Antibody Fv against a Klebsiella fimbrial protein: side chains at the interface

The surface covered by this antibody is made mostly of loops, with a few strand residues at its edge. It is strongly charged, with several arginines and aspartates close together, and between them lie a phenylalanine, a proline and a small alanine-glycine patch. The target is a fimbrial protein from Klebsiella, possibly one domain of it; fimbriae are the hairlike fibres that bacteria use to attach to surfaces. The binder is an Fv, a heavy variable domain (H:) paired with a light one (L:). Residues are numbered sequentially along each chain, not by an antibody scheme. Residues without a prefix belong to the target.

Target sequence: MNITFSGETEIFRPDIFKVNGEAQGLGLRIHNQAGDVARDGIPMPAVMIQNENNELRYLLSLVRGGKTLSEGDWYGIIRFMVTYQ

Starting binder sequence: VH: EVQLQESGPSLVKPSQTLSLTCSVTGDSVTSDDWSWIRKFPGNKLEYMGYISKKGDTYYHPSLKSRISITRDTSKNQYYLQLNSVTTEDTATYYCASFLLTVWGAGTTVTVSS VL: DIVLTQSPATLSVTPGDSVSLSCRASQSVDVDLHWYQQKSHESPRLLIKYASFPASGIPSRFSGSGSGTDFTLSINSVETEDFGMYFCQQNFDLPWTFGGGTKLEIK

Structure prediction before any mutation:
């Protein structure tokens, strides 16, 4: 079982998803506990399906997106698809 | 598992075009981002550029006027073309996956008369 | 361009020693710094990604730390197969750059 995240990314950084709004210089990074980072449209490493536990756990981090950092409200839109194997 | 293999000439004359092929096995060339890196004599590494999953390219600014990275989905290959080479382009050339997790074996190219 | 400065240029040790290799960035790269090993006549191998996460299959004696500008690769109890070149690389800002390398050699 794996998950694929998709969304608008920073130019030439498919591993940093764009945020919008008043805040500048921020992006979103999605990763698992092993440090594998989601890239737009590329499946994350597969997770073994346990009998009664079908959880996929991922962490979101706000990171710098390459611009001068500034404060403000922000939002992002990320799609995901789960695939069973 | 993904494997990468470079191929092309080992000797190129100055002012000519260097053309290298990376053959990808174990994955589709359209399923990932693919890079070219070179290592100069003296152990200096340079990130030359990449082609993204969507077909977009990035090139190192110092090479932008001379470099082209392309791919062929039917052959499952991607390519480096470097125009107007000089002796300063003598290096070992590597293809690699995004984040440089998988590297090819490397191919040494000498630019000499 | 972000310059990565690795020190020392050469590190001579006896197997069993523990060592630290330094990589210093000319400006912050946050945690977007990665470590590679290259042995003679081999291609580079990813050791540590994002400053501190071991790559798949990397022995536990390798660890990474740091953020911002100062980064360290540590090898606890060096083994004979560990001798070779070590490079840091940043992908925080374009153009992506490598450090000049540290040679780990037998004393």
């Amino acid at each position: 079982m794996n998950i694929t995240f998709s969304g608008e990314t920073e130019i030439f950084r498919p591993d940093i998803f764009k945020v919008n709004g008043e805040a500048q210089g921020l992006g979103l990074r999605i990763h698992n506990q092993a440090g594998d980072v989601a890239r737009d449209g590329i499946p994350m490493p597969a997770v073994m399906i346990q009998n009664e536990n079908n959880e996929l756990r991922y962490l979101l981090s706000l990171v710098r997106g390459g611009k001068t950092l500034s404060e403000g409200d922000w939002y992002g839109i990320i799609r995901f698809m789960v695939t069973y194997q | 598992e993904v494997q990468l293999q470079e191929s092309g000439p080992s000797l190129v004359k100055p002012s000519q075009t260097l053309s290298l092929t990376c053959s990808v096995t174990g994955d589709s060339v359209t399923s990932d981002d693919w890079s070219w890196i070179r290592k100069f004599p003296g152990n200096k590494l340079e990130y030359m550029g990449y082609i993204s999953k969507k077909g977009d390219t990035y090139y190192h600014p110092s090479l932008k006027s001379r470099i082209s990275i392309t791919r062929d989905t039917s052959k499952n290959q991607y390519y480096l073309q470097l125009n107007s080479v000089t002796t300063e382009d003598t290096a070992t050339y590597y293809c690699a996956s995004f984040l440089l997790t998988v590297w090819g074996a490397g191919t040494t190219v000498t630019v000499s008369s | 361009d972000i310059v990565l400065t690795q020190s020392p240029a050469t590190l001579s040790v006896t197997p069993g020693d523990s060592v630290s290799l330094s990589c210093r960035a000319s400006q912050s790269v946050d945690v977007d710094l990665h470590w590679y090993q290259q042995k003679s006549h081999e291609s580079p191998r990813l050791l540590i990604k994002y400053a501190s996460f071991p790559a798949s299959g990397i022995p536990s004696r390798f660890s990474g730390s740091g953020s911002g500008t100062d980064f360290t690769l540590s090898i606890n109890s060096v083994e004979t197969e560990d001798f070779g070149m070590y490079f840091c690389q940043q992908n925080f800002d374009l153009p992506w750059t490598f450090g000049g390398g540290t040679k780990l050699e037998i004393k």

All structures, contacts and binding outcomes described here were computed; none was measured.

In the starting model, acids on the binder faced arginines on the target: H:Asp32 paired with Arg39, and L:Asp32 with Arg13 and Arg29. Lysines faced aspartates: H:Lys54 met Asp40, and L:Lys49 met Asp36. Aromatic side chains filled the space between. H:Tyr50 and H:Tyr58 lay on Phe12, H:Phe98 on Pro14 and Arg39, L:Tyr50 on Arg29 and Val37, and L:Phe53 on Ala34 and Gly35. This was the first working design.

Trial 1 combined H:D32F with H:L100P. H:Asp32, in CDR-H1, formed a salt bridge with Arg39, while H:Leu100, in CDR-H3, had no steady contact with the target. Predicted affinity was essentially unchanged, and the working design stayed as it was. H:Phe32 lay against Ile42 instead, and H:Pro100 still touched nothing steadily. A likely reading is that the new hydrophobic contact roughly made up for the lost charge pair, though several neighbouring contacts also shifted.

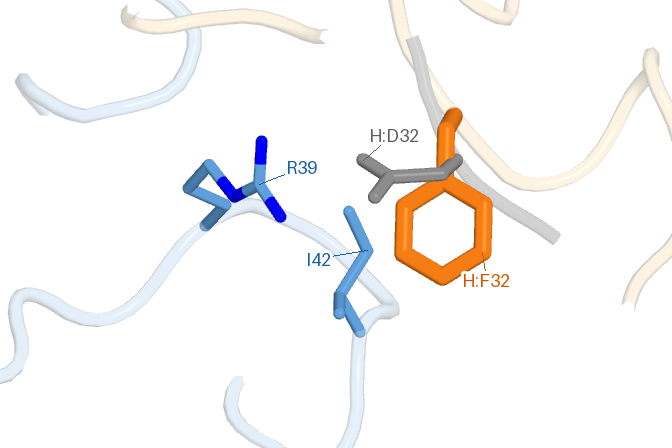
H:D32F in close-up, with the old side chain in gray, the new one in orange, and target residues Arg39 and Ile42 in blue. Dashes in these pictures mark polar contacts in a single prediction; some don't hold up in repeat predictions, and the text doesn't count them.

Trial 2 combined H:D32N with L:F92M. H:Asp32 again started from its salt bridge with Arg39. L:Phe92, in CDR-L3, made a backbone hydrogen bond to Arg13 and rested its side chain on Arg64. The pair scored above the working design in predicted affinity, and both changes were carried forward. H:Asn32 kept hold of Arg39 through a hydrogen bond, and L:Met92 preserved both of the contacts made by phenylalanine. The contacts do not explain the gain, nor show which change produced it.

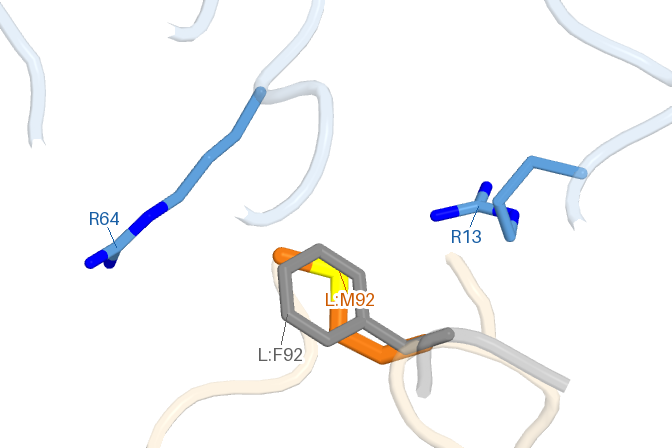
L:F92M in close-up, with target residues Arg13 and Arg64.

Trial 3 combined H:Y58D with H:L100F. H:Tyr58, in CDR-H2, packed on Phe12, and H:Leu100 was still without a steady partner. No meaningful difference in predicted affinity appeared, so neither change was kept. H:Asp58 remained against Phe12, and H:Phe100 found no steady contact. Elsewhere, the model lost a salt bridge between H:Asp33 and Arg39 and the backbone bond from L:Met92 to Arg13. Why these losses cost so little is not clear from the contacts.

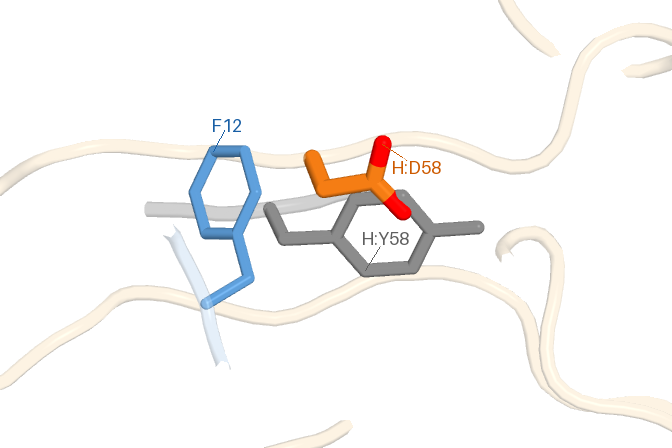
H:Y58D in close-up, with target residue Phe12.

Trial 4 combined L:D30W with L:Y50S. L:Asp30, in CDR-L1, sat near Arg64 with only slight contact. L:Tyr50, in CDR-L2, formed a hydrogen bond to Asp15 and packed on Arg29 and Val37. Predicted affinity decreased by a large margin, and the working design stood. The model no longer settled on a dependable way of docking, so no new contacts can be described. Serine is probably too small to replace the tyrosine ring, but the share due to each change is unknown.

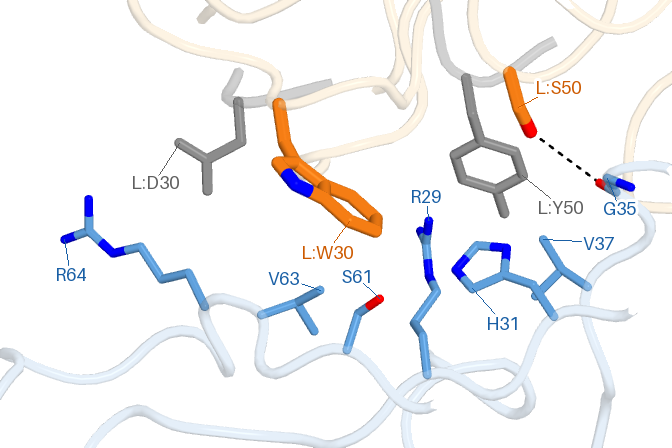
L:Y50S and L:D30W in close-up, with target residues Arg29, His31, Gly35, Val37, Ser61, Val63 and Arg64.

Trial 5 combined H:D33F with H:Y58E. H:Asp33, in CDR-H1, held a salt bridge with Arg39, and H:Tyr58 packed on Phe12. The double variant scored far below the working design in predicted affinity and was dropped. Its placement on the target was too uncertain to read contacts from. Phenylalanine cannot form the charge pair with Arg39, which may be part of the reason, but the two changes were not separated.

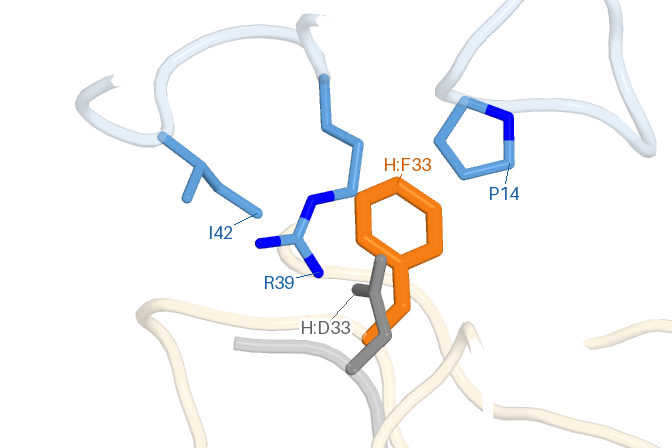
H:D33F in close-up, with target residues Pro14, Arg39 and Ile42.

Trial 6 combined H:N32G with L:F53H. H:Asn32 formed a hydrogen bond to Arg39, and L:Phe53, in CDR-L2, covered Gln33, Ala34 and Gly35. A steep decrease in predicted affinity followed, and neither change was carried forward. The modelled complex lost its defined arrangement. Glycine has no side chain to reach Arg39, and histidine is more polar than phenylalanine; either could have contributed.

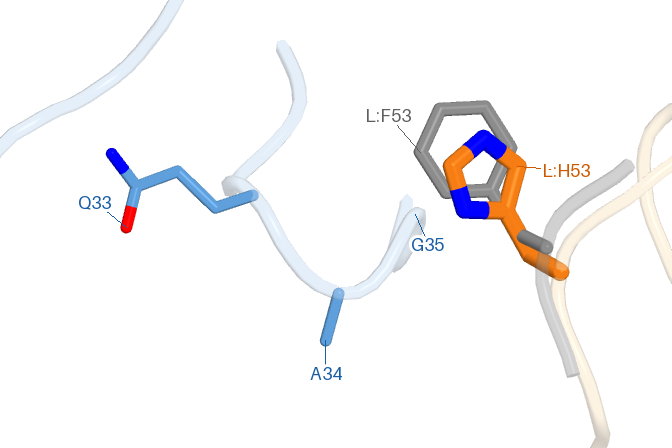
L:F53H in close-up, with target residues Gln33, Ala34 and Gly35.

Trial 7 combined H:D33M with H:K53E. H:Asp33 held its salt bridge with Arg39. H:Lys53, in CDR-H2, formed a hydrogen bond to the backbone of Asp40 and packed on Ile42. The pair scored below the working design in predicted affinity, which was therefore retained. H:Met33 turned to Pro14, and H:Glu53 had only slight contact, also with Pro14. The likely cause is charge: one change removed an acid facing an arginine, and the other put an acid near Asp40.

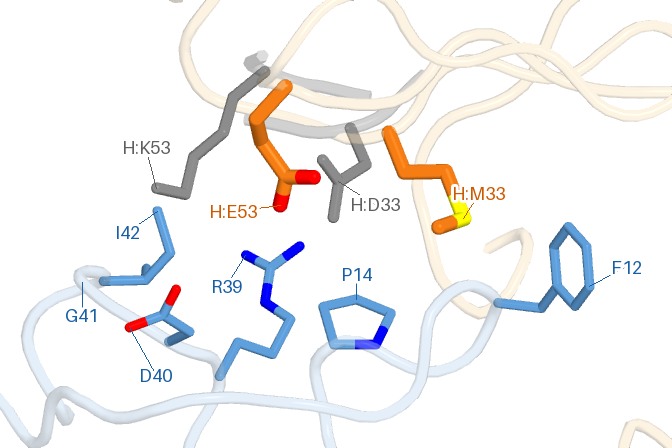
H:K53E and H:D33M in close-up, with target residues Phe12, Pro14, Arg39, Asp40, Gly41 and Ile42.

Trial 8 combined H:D33S with L:V31P. H:Asp33 was paired with Arg39, and L:Val31, in CDR-L1, made slight contact with Arg29. Predicted affinity fell far below that of the working design, and both changes were discarded. No reliable interface was modelled. Serine is polar but uncharged, so it could not restore the salt bridge; the part played by proline remains open.

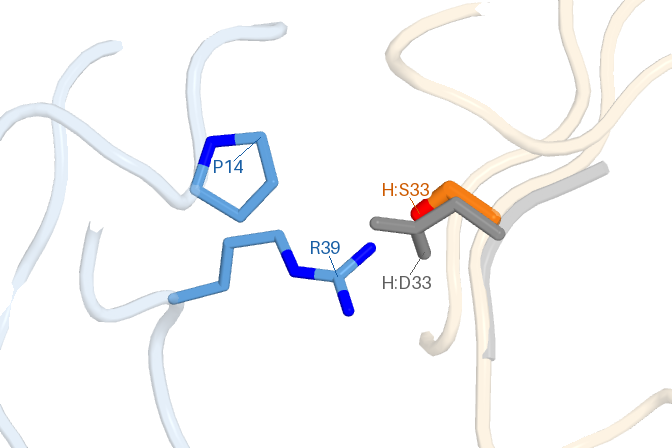
H:D33S in close-up, with target residues Pro14 and Arg39.

Trial 9 made one change, H:D33R, at the same residue facing Arg39. The variant scored far below the working design in predicted affinity, and H:Asp33 stayed. The docking became unreliable. With nothing else altered, the loss belongs to this substitution, and repulsion between two arginines is a plausible cause.

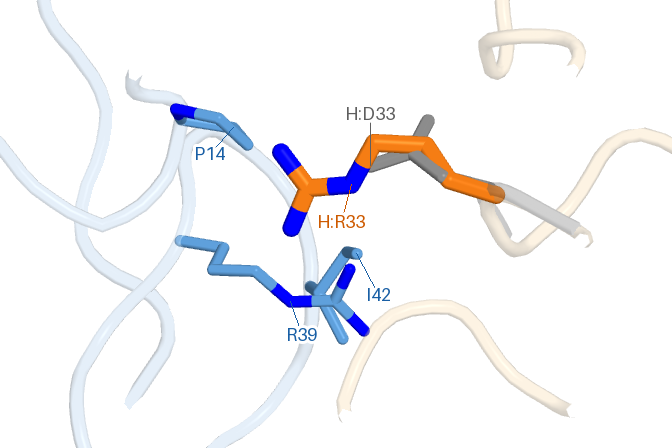
H:D33R in close-up, the variant laid onto the earlier design's pose, with target residues Pro14, Arg39 and Ile42.

Trial 10 was also a single change, H:D33L, again replacing the partner of Arg39. Once more there was a large decrease in predicted affinity, and the working design was unchanged. The model gave no trustworthy placement for this variant either. Leucine carries no charge, so the result fits a need for an acid here.

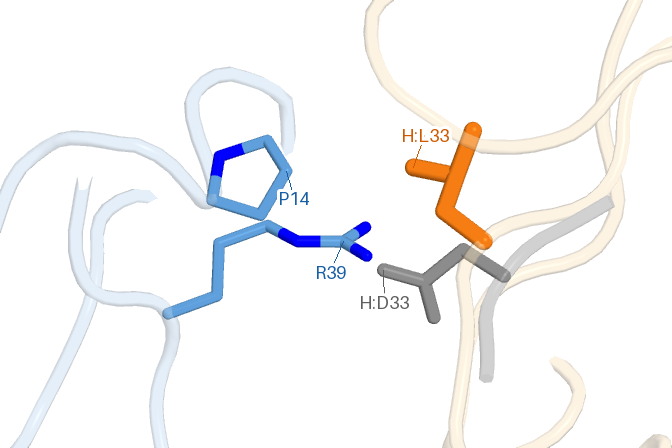
H:D33L in close-up, the variant laid onto the earlier design's pose, with target residues Pro14 and Arg39.

Trial 11 made the single change H:L99T. H:Leu99, in CDR-H3, had no steady contact with the target. Predicted affinity decreased, and leucine was kept. H:Thr99 did gain a contact with Arg39, but L:Tyr50 no longer packed on Arg29. That lost packing may account for the drop, although the contacts do not settle it.

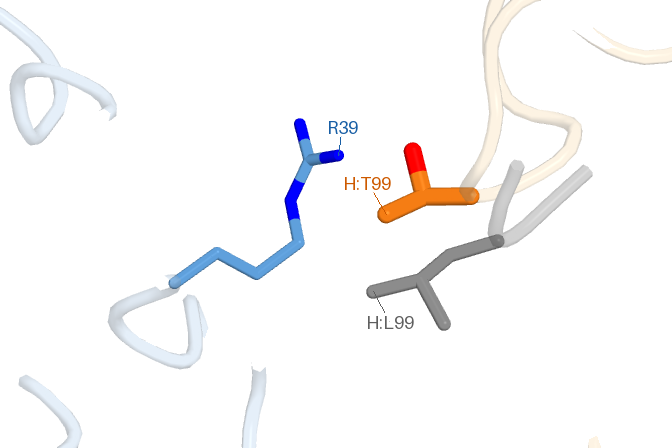
H:L99T in close-up, with target residue Arg39.

Trial 12 combined H:K53R with H:T57I. H:Lys53 reached the backbone of Asp40 and lay on Ile42, while H:Thr57, in CDR-H2, touched Phe12 only slightly. Predicted affinity increased, and both changes entered the working design. H:Arg53 formed a salt bridge with Asp40, and H:Ile57 touched Phe12 as lightly as threonine had. The new charge pair is the likelier source of the gain, but the two changes were not tested apart.

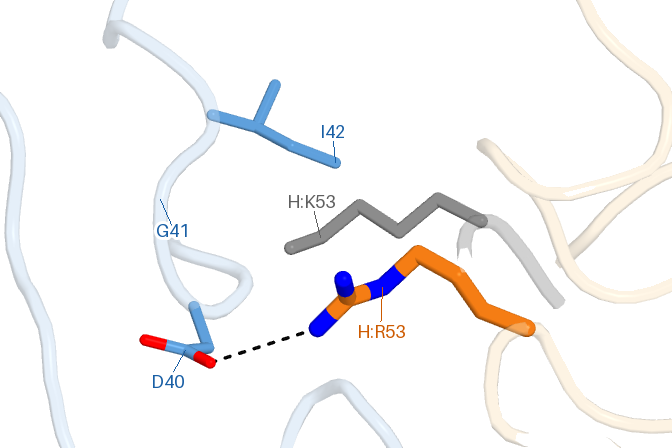
H:K53R in close-up, with target residues Asp40, Gly41 and Ile42.

Trial 13 made the single change H:F98V. H:Phe98, in CDR-H3, packed on Pro14, Asp15, Val37 and Arg39. The variant scored above the working design in predicted affinity, and valine was carried forward. H:Val98 kept only Pro14 and Arg39, and H:Tyr50 lost its packing on Phe12. In return, H:Leu99 packed on Asp15, L:Ser28 made a backbone hydrogen bond to Arg64, and L:Asp30 formed a salt bridge with Arg64. The smaller side chain perhaps let the surroundings settle into these contacts.

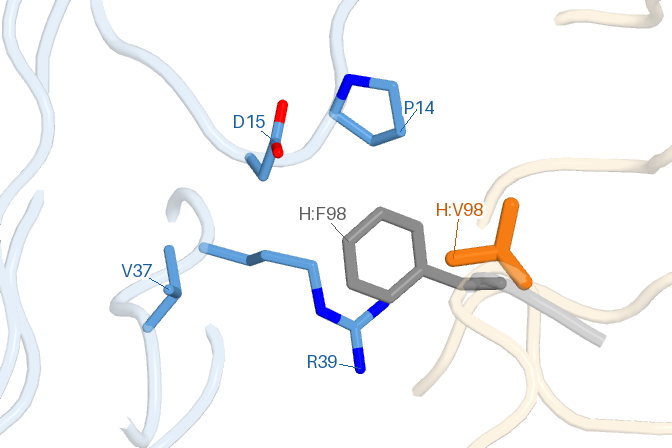
H:F98V in close-up, with target residues Pro14, Asp15, Val37 and Arg39.

Trial 14 combined H:N32D with H:D33G. H:Asn32 was hydrogen-bonded to Arg39, and H:Asp33 formed a salt bridge with the same arginine. The result was a decrease in predicted affinity, so neither change was kept. H:Asp32 now made the salt bridge, while H:Gly33 had only slight contact with Arg39. Both light-chain contacts to Arg64 were lost. An acid at position 32 apparently did not make up for losing the one at 33.

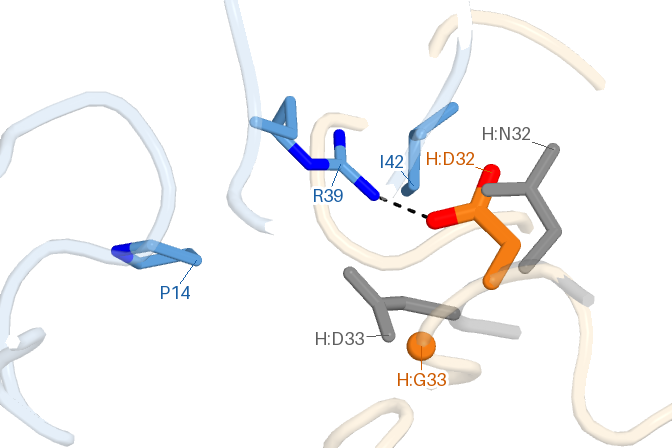
H:N32D and H:D33G in close-up, with target residues Pro14, Arg39 and Ile42.

Trial 15 combined L:Y50N with L:N91Q. L:Tyr50 bonded to Asp15 and packed on Arg29 and Val37; L:Asn91, in CDR-L3, also formed a hydrogen bond to Asp15. Predicted affinity dropped sharply, leaving the working design in place. No dependable complex was modelled. Asparagine lacks the aromatic ring of tyrosine, which may matter here, but L:N91Q could share the blame.

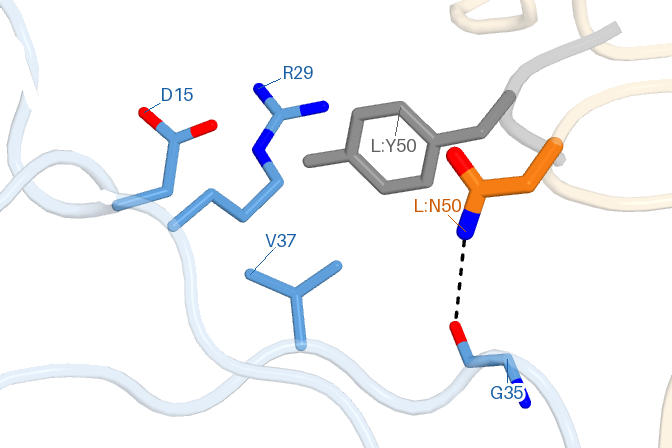
L:Y50N in close-up, with target residues Asp15, Arg29, Gly35 and Val37.

Trial 16 combined L:D30R with L:K49H. L:Asp30 formed a salt bridge with Arg64. L:Lys49, a framework residue, did the same with Asp36 and packed on Gly35. This pair scored far below the working design in predicted affinity and was not adopted. L:His49 still formed hydrogen bonds to the backbone of Ala34 and Gly35, but its salt bridge was gone, and L:Arg30 had only slight contact with Val63 and Arg64. Placing an arginine beside Arg64 was probably unfavourable.

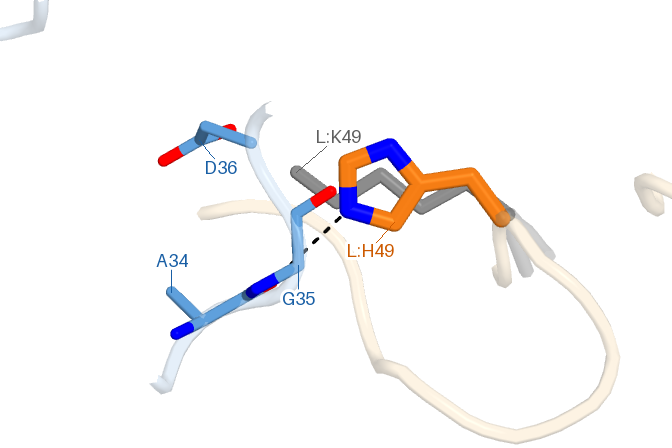
L:K49H in close-up, with target residues Ala34, Gly35 and Asp36.

The best design overall was therefore the one reached in trial 13. It differs from the start by H:D32N, H:K53R, H:T57I, H:F98V and L:F92M, and its predicted affinity is far above that of the starting design.

Final binder sequence: VH: EVQLQESGPSLVKPSQTLSLTCSVTGDSVTSNDWSWIRKFPGNKLEYMGYISRKGDIYYHPSLKSRISITRDTSKNQYYLQLNSVTTEDTATYYCASVLLTVWGAGTTVTVSS VL: DIVLTQSPATLSVTPGDSVSLSCRASQSVDVDLHWYQQKSHESPRLLIKYASFPASGIPSRFSGSGSGTDFTLSINSVETEDFGMYFCQQNMDLPWTFGGGTKLEIK

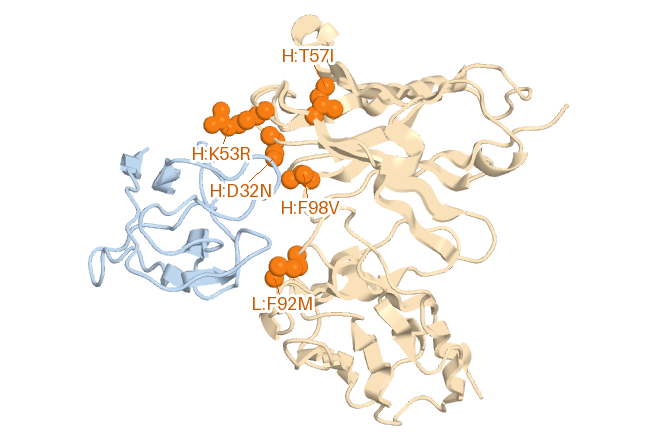
The whole final complex, with the target in pale blue, the binder in pale orange, and the side chains that differ from the start as orange spheres.

Taken together, the predictions favor a binder that answers this target's charges with opposite ones. The clearest case is Arg39, which wants an acid at H:33. Arginine and leucine each failed there alone, and phenylalanine, methionine, serine and glycine all did worse within pairs. Beside it, H:32 suits asparagine, although phenylalanine was tolerated in the starting design. Asp40 favors a basic residue at H:53, with arginine ahead of lysine and glutamate best avoided, subject to the changes made alongside. L:Lys49 facing Asp36 and L:Asp30 facing Arg64 also look worth keeping, though each was tested only in pairs.

Around these charges, the predictions favor shape and packing suited to each spot. At H:98, compact valine did better than phenylalanine, and at H:99 leucine did better than threonine; both were single changes. L:Tyr50, between Asp15, Arg29 and Val37, appears hard to replace with a small polar residue, and L:Phe53 suits the Ala34-Gly35 patch, again with the doubt that comes from paired changes. H:58 is less settled, since aspartate passed in one pair and glutamate failed in another. H:100 never touched the target steadily and offers little to build on. Above all, the predictions advise against placing like charges near Arg39, Arg64 or Asp40, and against giving up an established charge pair for a new contact nearby.